Notes on a nanobody against an archaeal exosome protein

The target is an exosome protein from the TACK group.

Target sequence: MKSETALTERGAVVSSKPPIGYIEVRVFAHATEDPEKVLTAIRNLLPVEVGEGVVFRKTQLSGHHGNPIVLFEVKLTDKHLLPAVLQKIGAGLTRFDKEQLGCDIKMHLEKRNLFLRFDKQSAFQGKARFSQNDPIHFKVHFKDKSFEEIVVFCSDARLLP

Starting nanobody sequence: QVQLQESGGGLVQAGGSLRLSCAASGNTFGYDIMGWYRQAPGKEREFVAGISNGGIPYYADSVKGRFTISRDNAKNTVYLQMNSLKPEDTAVYYCAVTYFGGLSSPDDYDYWGQGTQVTVSS

Predicted complex (target, then binder):
């Protein structure tokens, strides 16, 4: 079934466009970390049907003492599946983390992008916990939504208390 | 909105050192990576070094062992100590920030400074 709809001001039927245009995920894997465990941590934050198909872009970098560091990146563009990513995260977040995001949600939004950062160790263990220390980075790009509409969307996805 | 101001560029002889600074102002809460890119005449802008909010530094292969990036979160300032400079390091150096921890493409960066010239004479 096709979900496209033409929009005009003179009686256009408003299309049910997906609310999220894409989600980008990035993480650093340091020389002391097993890259496969780091990638597993990302996949644990994603619905299974999303995580099975991802192909990561790999960038080689050097750390402070010349130690290798790998940046893994993926852009998720299957718009039908993207709300489920947020719903899984929301279902797994602690009340404390939801309250924290609610208090400072403005600071996580820039130009219709929601930025979330997750603890790698917790994610490897199957738990979603916020962290600023060497995190898994999520960028959620919303389409055609105001700040207030994005906040409502986050509440509906249970990212907020 | 973040504004970035670079300083510390100049002319130096090969083998010498310079220290670049980049001060950020505006909404500095959520951004993660502050970094340096450079652009030599006739070349594309290339990554030099970046540093995460947590202080984890990353370097391009061409500068590792010679350049050191550091960050003072209280001042929202990043520094690039450049040692053992070579004529090939001559470029305009740009500071950049991103809210999203990517270092591989200039398109990943949300805000850029105006640049500071570094010239290394032989």
């Amino acid at each position: 079934m096709k979900s496209e709809t033409a929009l005009t001001e003179r009686g256009a039927v408003v299309s049910s466009k997906p609310p999220i245009g894409y989600i980008e995920v990035r993480v650093f894997a340091h020389a002391t970390e097993d890259p496969e465990k780091v990638l597993t941590a990302i996949r644990n934050l994603l619905p299974v049907e999303v995580g099975e198909g991802v192909v990561f872009r790999k960038t080689q970098l050097s750390g402070h003492h010349g130690n290798p560091i790998v940046l893994f990146e993926v852009k998720l563009t299957d718009k039908h599946l993207l709300p489920a990513v947020l719903q899984k995260i929301g279902a797994g977040l602690t009340r404390f983390d939801k309250e924290q995001l609610g208090c400072d949600i403005k600071m996580h939004l820039e130009k219709r992008n929601l930025f979330l950062r997750f603890d790698k160790q917790s994610a490897f263990q199957g738990k979603a916990r916020f962290s600023q220390n060497d995190p898994i980075h999520f960028k959620v790009h919303f389409k055609d939504k105001s700040f207030e509409e994005i906040v409502v969307f986050c509440s509906d996805a249970r990212l907020l208390p | 909105q973040v504004q970035l101001q670079e300083s510390g560029g100049g002319l130096v002889q090969a083998g010498g050192s310079l220290r670049l600074s980049c001060a950020a102002s505006g909404n500095t809460f959520g951004y993660d990576i502050m970094g340096w890119y450079r652009q030599a005449p006739g070349k594309e802008r290339e990554f030099v070094a970046g540093i995460s909010n947590g202080g984890i530094p990353y370097y391009a292969d061409s500068v590792k062992g010679r350049f050191t990036i550091s960050r003072d979160n209280a001042k929202n300032t990043v520094y690039l100590q450049m040692n053992s400079l070579k004529p090939e390091d001559t470029a305009v150096y740009y500071c950049a920030v991103t809210y999203f921890g990517g270092l591989s493409s200039p398109d990943d960066y949300d805000y850029w400074g105006q640049g500071t010239q570094v010239t290394v004479s032989s």

Every structure and every change in affinity described here was computed by a model, and none was measured in an experiment. Residues are numbered sequentially along each chain, not by an antibody scheme.

1. The first mutant carried F100T in CDR3 of the binder. F100 had lain against R26, F115 and H137 of the target. Predicted affinity was essentially unchanged, so the starting design stayed the reference. T100 made only slight contact with target residues E24, R26 and E73. A small polar side chain had replaced a large aromatic one at no predicted cost, and the contacts alone do not explain why.

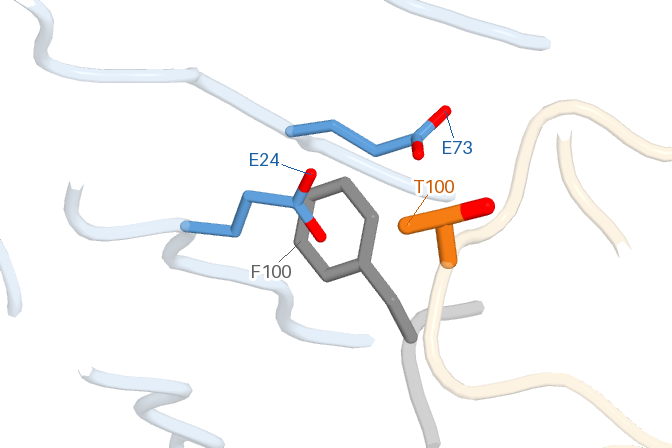
Close-up of F100T with target residues E24 and E73; the old side chain is gray, the new one orange and the target's residues blue. The close-ups each come from a single predicted structure, whose polar contacts are dashed; the text counts only contacts that most of the models share.

2. The next mutation, G101P, was one position along in CDR3. G101 had only brushed target residues R26, L71 and H137. Predicted affinity was higher, and G101P entered the reference. P101 lay against F28 and H137 of the target, and its backbone hydrogen-bonded to R26, while binder K64 lost its hydrogen bond to S62. The likely reason is that proline offers nonpolar surface that glycine lacks.

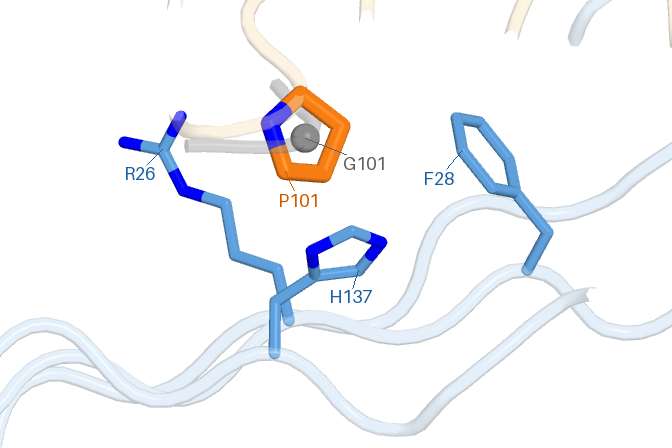
Close-up of G101P with target residues R26, F28 and H137.

3. Two mutations were then combined, I56F in CDR2 and F100T again in CDR3. I56 had touched target H30 only lightly, whereas F100 now lay against E24, R26, F115, H137, F138 and K139. The double mutant had higher predicted affinity than the reference and replaced it. F56 filled a patch formed by F28, H30 and I69 of the target, and T100 hydrogen-bonded to E73 while still touching R26. The binder also shifted, and P101 lost its backbone hydrogen bond to R26. The larger aromatic surface of F56 may account for the gain, since F100T alone had been neutral, but that earlier test was made without P101 and does not settle the matter.

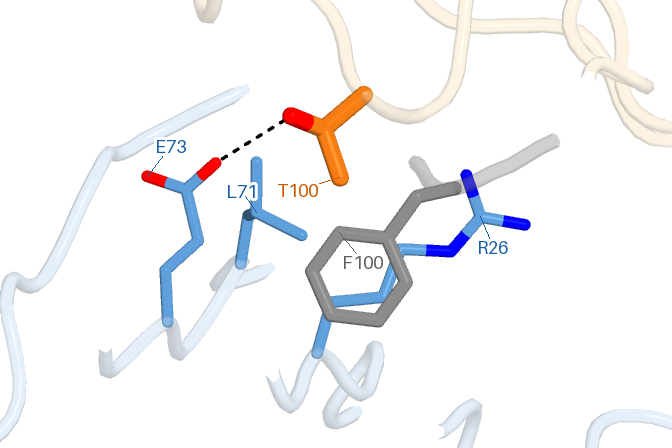
Close-up of F100T, with the old binder laid onto the new pose, and target residues R26, L71 and E73.

4. Y109D placed an acid near the end of CDR3, where Y109 had made only passing contact with target K111. With this mutation predicted affinity was again higher, and D109 was carried forward. D109 formed a salt bridge with K139 of the target. The binder shifted once more: Y99 regained contact with E110 and a backbone hydrogen bond to R117, while F29 moved off H108 and F115. Opposite charges at 109 and K139 offer a simple explanation, although the shift may have contributed.

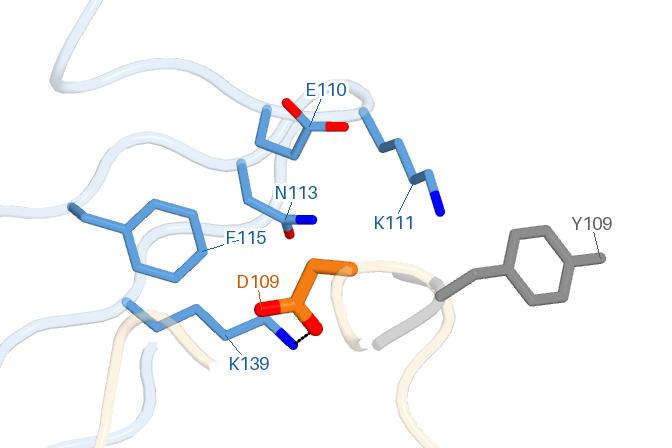
Close-up of Y109D, with the old binder laid onto the new pose, and target residues E110, K111, N113, F115 and K139.

5. This mutant changed three CDR3 residues at once: Y99Q, D108E and Y111D. Y99 had lain against target residues E110 and F115, with a backbone hydrogen bond to R117. The backbone of D108 had hydrogen-bonded to K111, and Y111 had hydrogen-bonded to E110. Predicted affinity was lower, and the reference stood. Q99 kept F115 and the backbone bond and added hydrogen bonds to E110 and R117, but E108 lost its bond to K111. D111 now sat near E110, and this pairing of two negative charges is a plausible cause, though the three mutations were not separated.

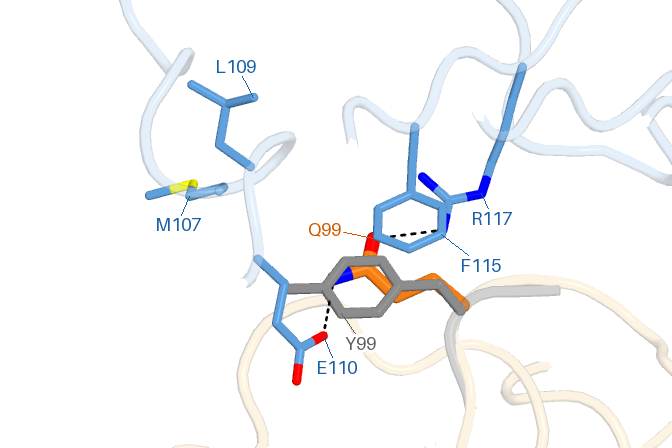
Close-up of Y99Q with target residues M107, L109, E110, F115 and R117.

6. Positions 99 and 111 were revisited with Y99L and Y111F. The tyrosines being replaced had the contacts just described. Predicted affinity was far lower than the reference's, so neither mutation was kept. L99 touched F115 and K139 of the target and made a backbone hydrogen bond to R26. F111 lay against E110 and K111 without the former hydrogen bond, and the whole binder moved. Loss of the aromatic ring at 99 and loss of the polar group at 111 are both possible causes.

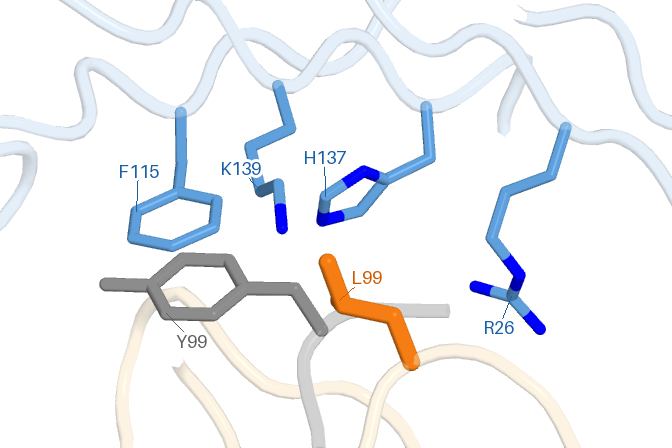
Close-up of Y99L, with the old binder laid onto the new pose, and target residues R26, F115, H137 and K139.

7. Y31F in CDR1 and Y58F in CDR2 each removed a hydroxyl and kept the ring. Y31 had lain against target E110, and Y58 against F28. Together they gave higher predicted affinity, and both joined the reference. F31 now reached F115 and K139 as well as E110, and F58 covered L61 as well as F28. Less polar rings probably suit the nonpolar residues F115, F28 and L61, though the binder also shifted and the two mutations were not tested apart.

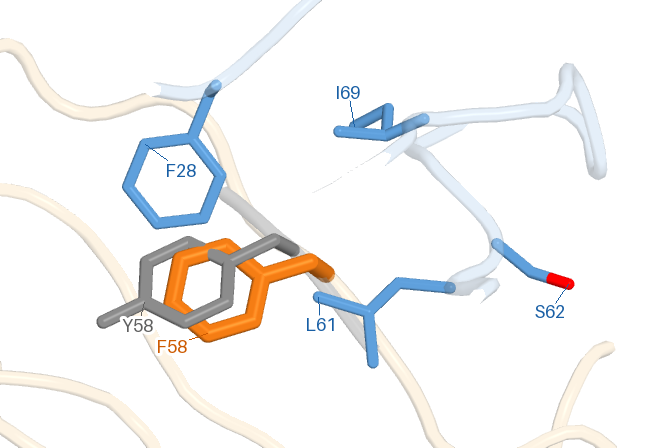
Close-up of Y58F with target residues F28, L61, S62 and I69.

8. The following mutant paired F58I with Y59R, both in CDR2. F58 lay against F28 and L61 of the target; Y59 paired backbone to backbone with S62 and touched G63. Predicted affinity was far lower, and the reference was unchanged. I58 kept both of its neighbors, and R59 kept the pairing with S62 and hydrogen-bonded to the backbone of H64. Elsewhere, D32 lost a salt bridge with R117, and Y99 lost side-chain hydrogen bonds to the backbones of R26 and H137. Both mutations removed an aromatic ring, which may be part of the cause.

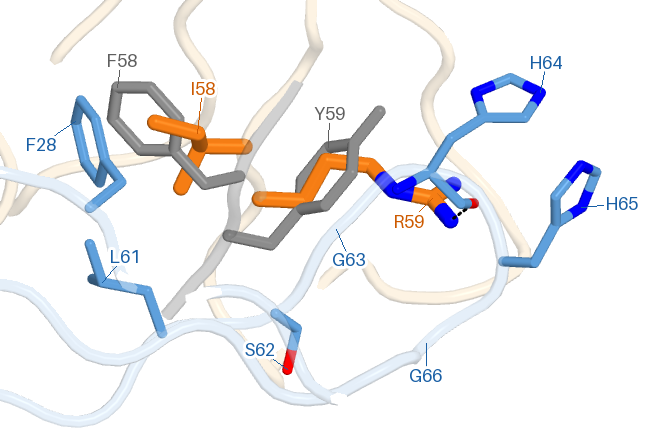
Close-up of F58I and Y59R with target residues F28, L61, S62, G63, H64, H65 and G66.

9. P57I in CDR2 was combined with Y111R in CDR3. P57 rested on target H64, while Y111 hydrogen-bonded to E110 and touched K111. The mutant's predicted affinity fell far below the reference's, and it was set aside. I57 still rested on H64. R111 gained a salt bridge with E110 but brought its positive charge close to K111, a likely source of repulsion. Y59 also lost its backbone pairing with S62, and which mutation did more harm is unknown.

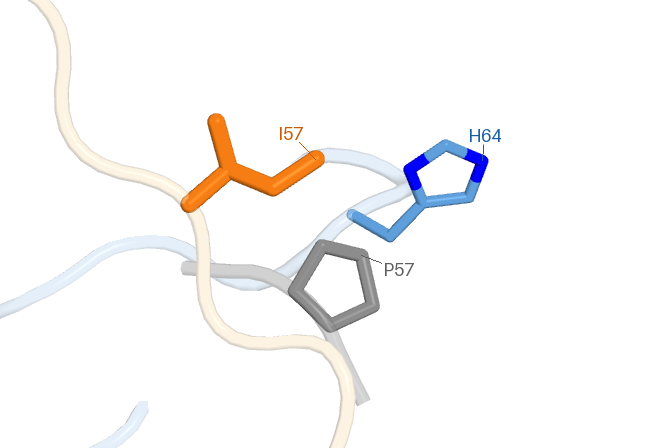
Close-up of P57I with target residue H64.

10. Y59N and T100I were tried together. Y59 had its backbone pairing with S62 and its contact with G63; T100 hydrogen-bonded to target E73 and lay against it. Again predicted affinity was far lower, and the reference remained. N59 kept the backbone pairing but lost G63. I100 touched E24, R26, H137 and K139, yet could not replace the side-chain hydrogen bond to E73. A nonpolar side chain among so many charged ones is a probable weakness, but the change at 59 may have hurt too.

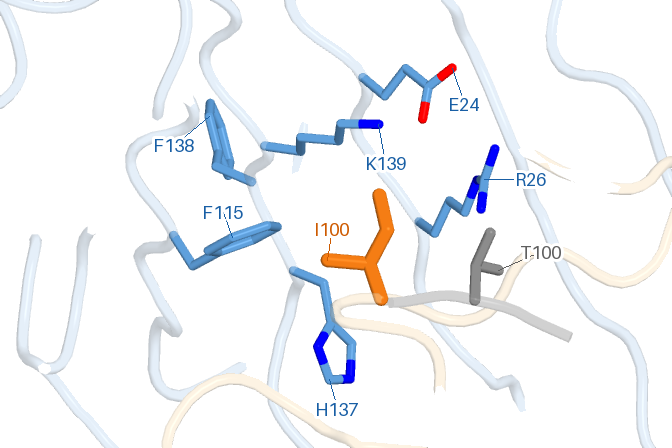
Close-up of T100I, with the old binder laid onto the new pose, and target residues E24, R26, F115, H137, F138 and K139.

11. G30I was a single mutation in CDR1, at a glycine that had only grazed F115, R117 and H137 of the target. Predicted affinity was lower, and G30 was retained. I30 made many new contacts, with M107, H108, E110 and F115, plus a backbone hydrogen bond to R117. Its neighbors paid for them: N27 lost a hydrogen bond to the backbone of M107, F29 left R117 and F31 left F115. The bulkier side chain may have disturbed the rest of the loop.

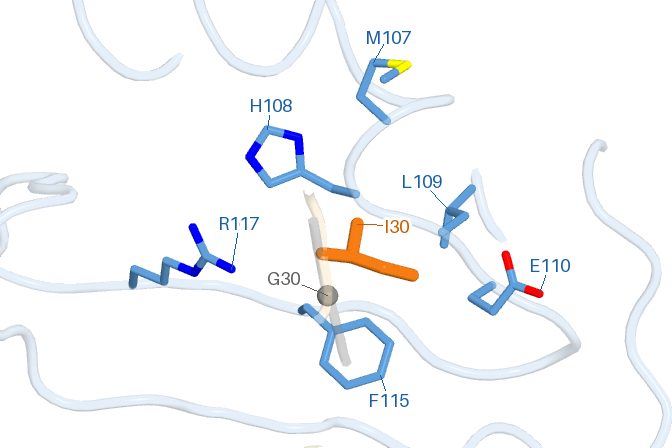
Close-up of G30I with target residues M107, H108, L109, E110, F115 and R117.

12. G30I returned alongside G54E in CDR2 and Y99F in CDR3. G54 had no steady contact with the target. Y99 lay against E24, R26, F115, H137, F138 and K139, and its side chain hydrogen-bonded to the backbones of E24, R26 and H137. This triple mutant had higher predicted affinity, and all three mutations were carried forward. I30 now held no steady contact. E54 hydrogen-bonded to H137 and touched D134 and P135, despite the like charge of D134. F99 kept the packing and a backbone hydrogen bond to R26 but lost the side-chain bonds. As G30I alone had been unfavorable, the gain probably came from E54, F99 or both, with E54's new polar contact one candidate.

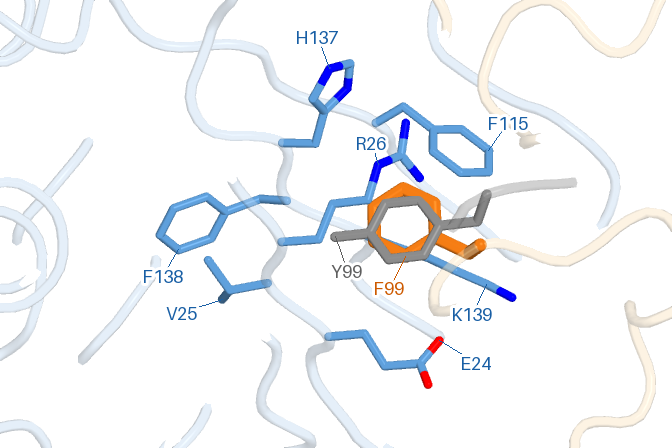
Close-up of Y99F with target residues E24, V25, R26, F115, H137, F138 and K139.

13. L103I and S105D altered the middle of CDR3. L103 lay against R57, E73 and V74 of the target, and S105 barely met K75. Predicted affinity was lower, leaving the reference in place. I103 lost V74, and D105 found no steady partner even with the positive K75 nearby. Reduced nonpolar contact at 103 is the likelier reason, though the pair was not split.

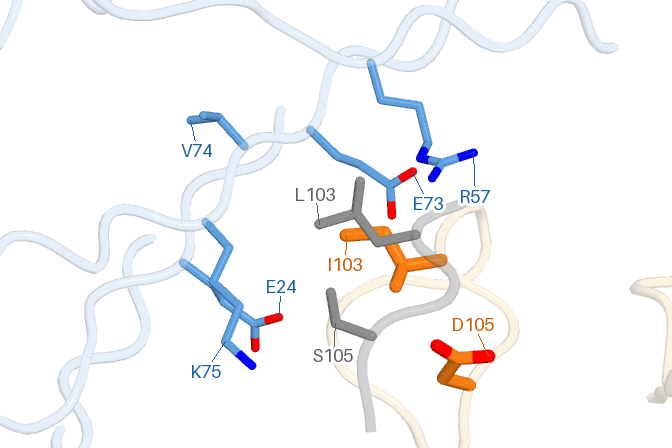
Close-up of L103I and S105D with target residues E24, R57, E73, V74 and K75.

14. F58Y restored the original tyrosine in CDR2, and D107M changed CDR3. F58 lay against F28 and L61; D107 hydrogen-bonded to target Y22 and formed a salt bridge with K139, though near the like-charged E24. Predicted affinity was far lower, and neither mutation was adopted. Y58 kept both contacts, whereas M107 only skimmed E24. Methionine carries no charge to pair with K139, which probably explains much of the loss. N53 also lost its contacts with R26 and H137.

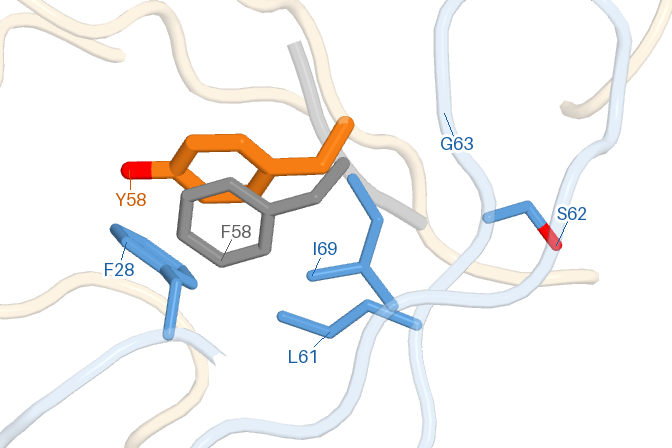
Close-up of F58Y with target residues F28, L61, S62, G63 and I69.

15. L103K tested a charged side chain in place of L103, which still lay against R57, E73 and V74. Predicted affinity was lower, and L103 stayed. K103 made no steady contact with the target, not even with the oppositely charged E73. The loss of nonpolar packing is the simplest explanation, although F31 also lost its backbone hydrogen bond to R26 and its contact with H108.

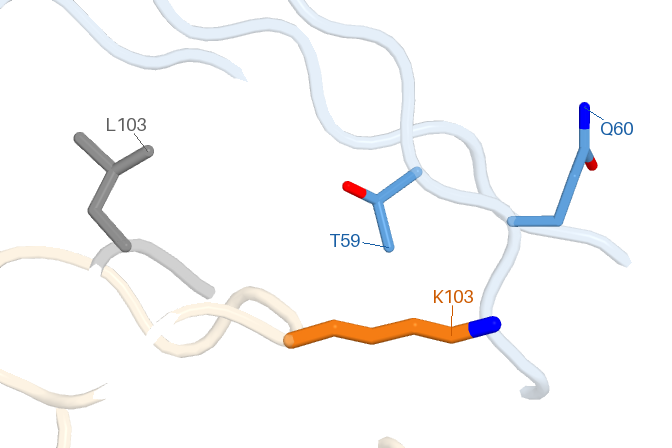
Close-up of L103K, with the old binder laid onto the new pose, and target residues T59 and Q60.

The best design was therefore the mutant from paragraph 12, with G30I, Y31F, G54E, I56F, Y58F, Y99F, F100T, G101P and Y109D. Its predicted affinity was far higher than that of the starting design.

Final nanobody sequence: QVQLQESGGGLVQAGGSLRLSCAASGNTFIFDIMGWYRQAPGKEREFVAGISNEGFPFYADSVKGRFTISRDNAKNTVYLQMNSLKPEDTAVYYCAVTFTPGLSSPDDDDYWGQGTQVTVSS

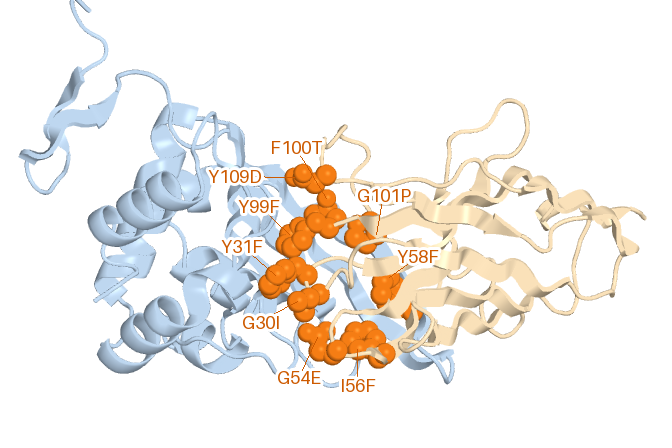
The whole final complex, with the target pale blue, the binder pale orange and the side chains that differ from the start shown as orange spheres.

What this target wants from a binder, according to the predictions, is aromatic surface framed by well-placed acids. In CDR2, phenylalanines at 56 and 58 suit the patch around F28, L61 and I69, and Y59 beside S62 and G63 is best left alone, though its replacements were only tested in company. In CDR3, position 99 favors an aromatic ring: phenylalanine was accepted, while mutants with leucine or glutamine did worse. Position 103 favors leucine over isoleucine or lysine.

Acids at 107 and 109 appear useful because the target offers K139, and E54 may help through H137. At 100, threonine can reach acidic residues such as E73 or E24, and the mutant with isoleucine there did far worse. Position 101 favors proline over glycine. At 111, the predictions favor tyrosine; avoid an acid facing E110 or a base beside K111. Bulk at position 30 earned nothing by itself, so its place in the final design should not be read as a recommendation.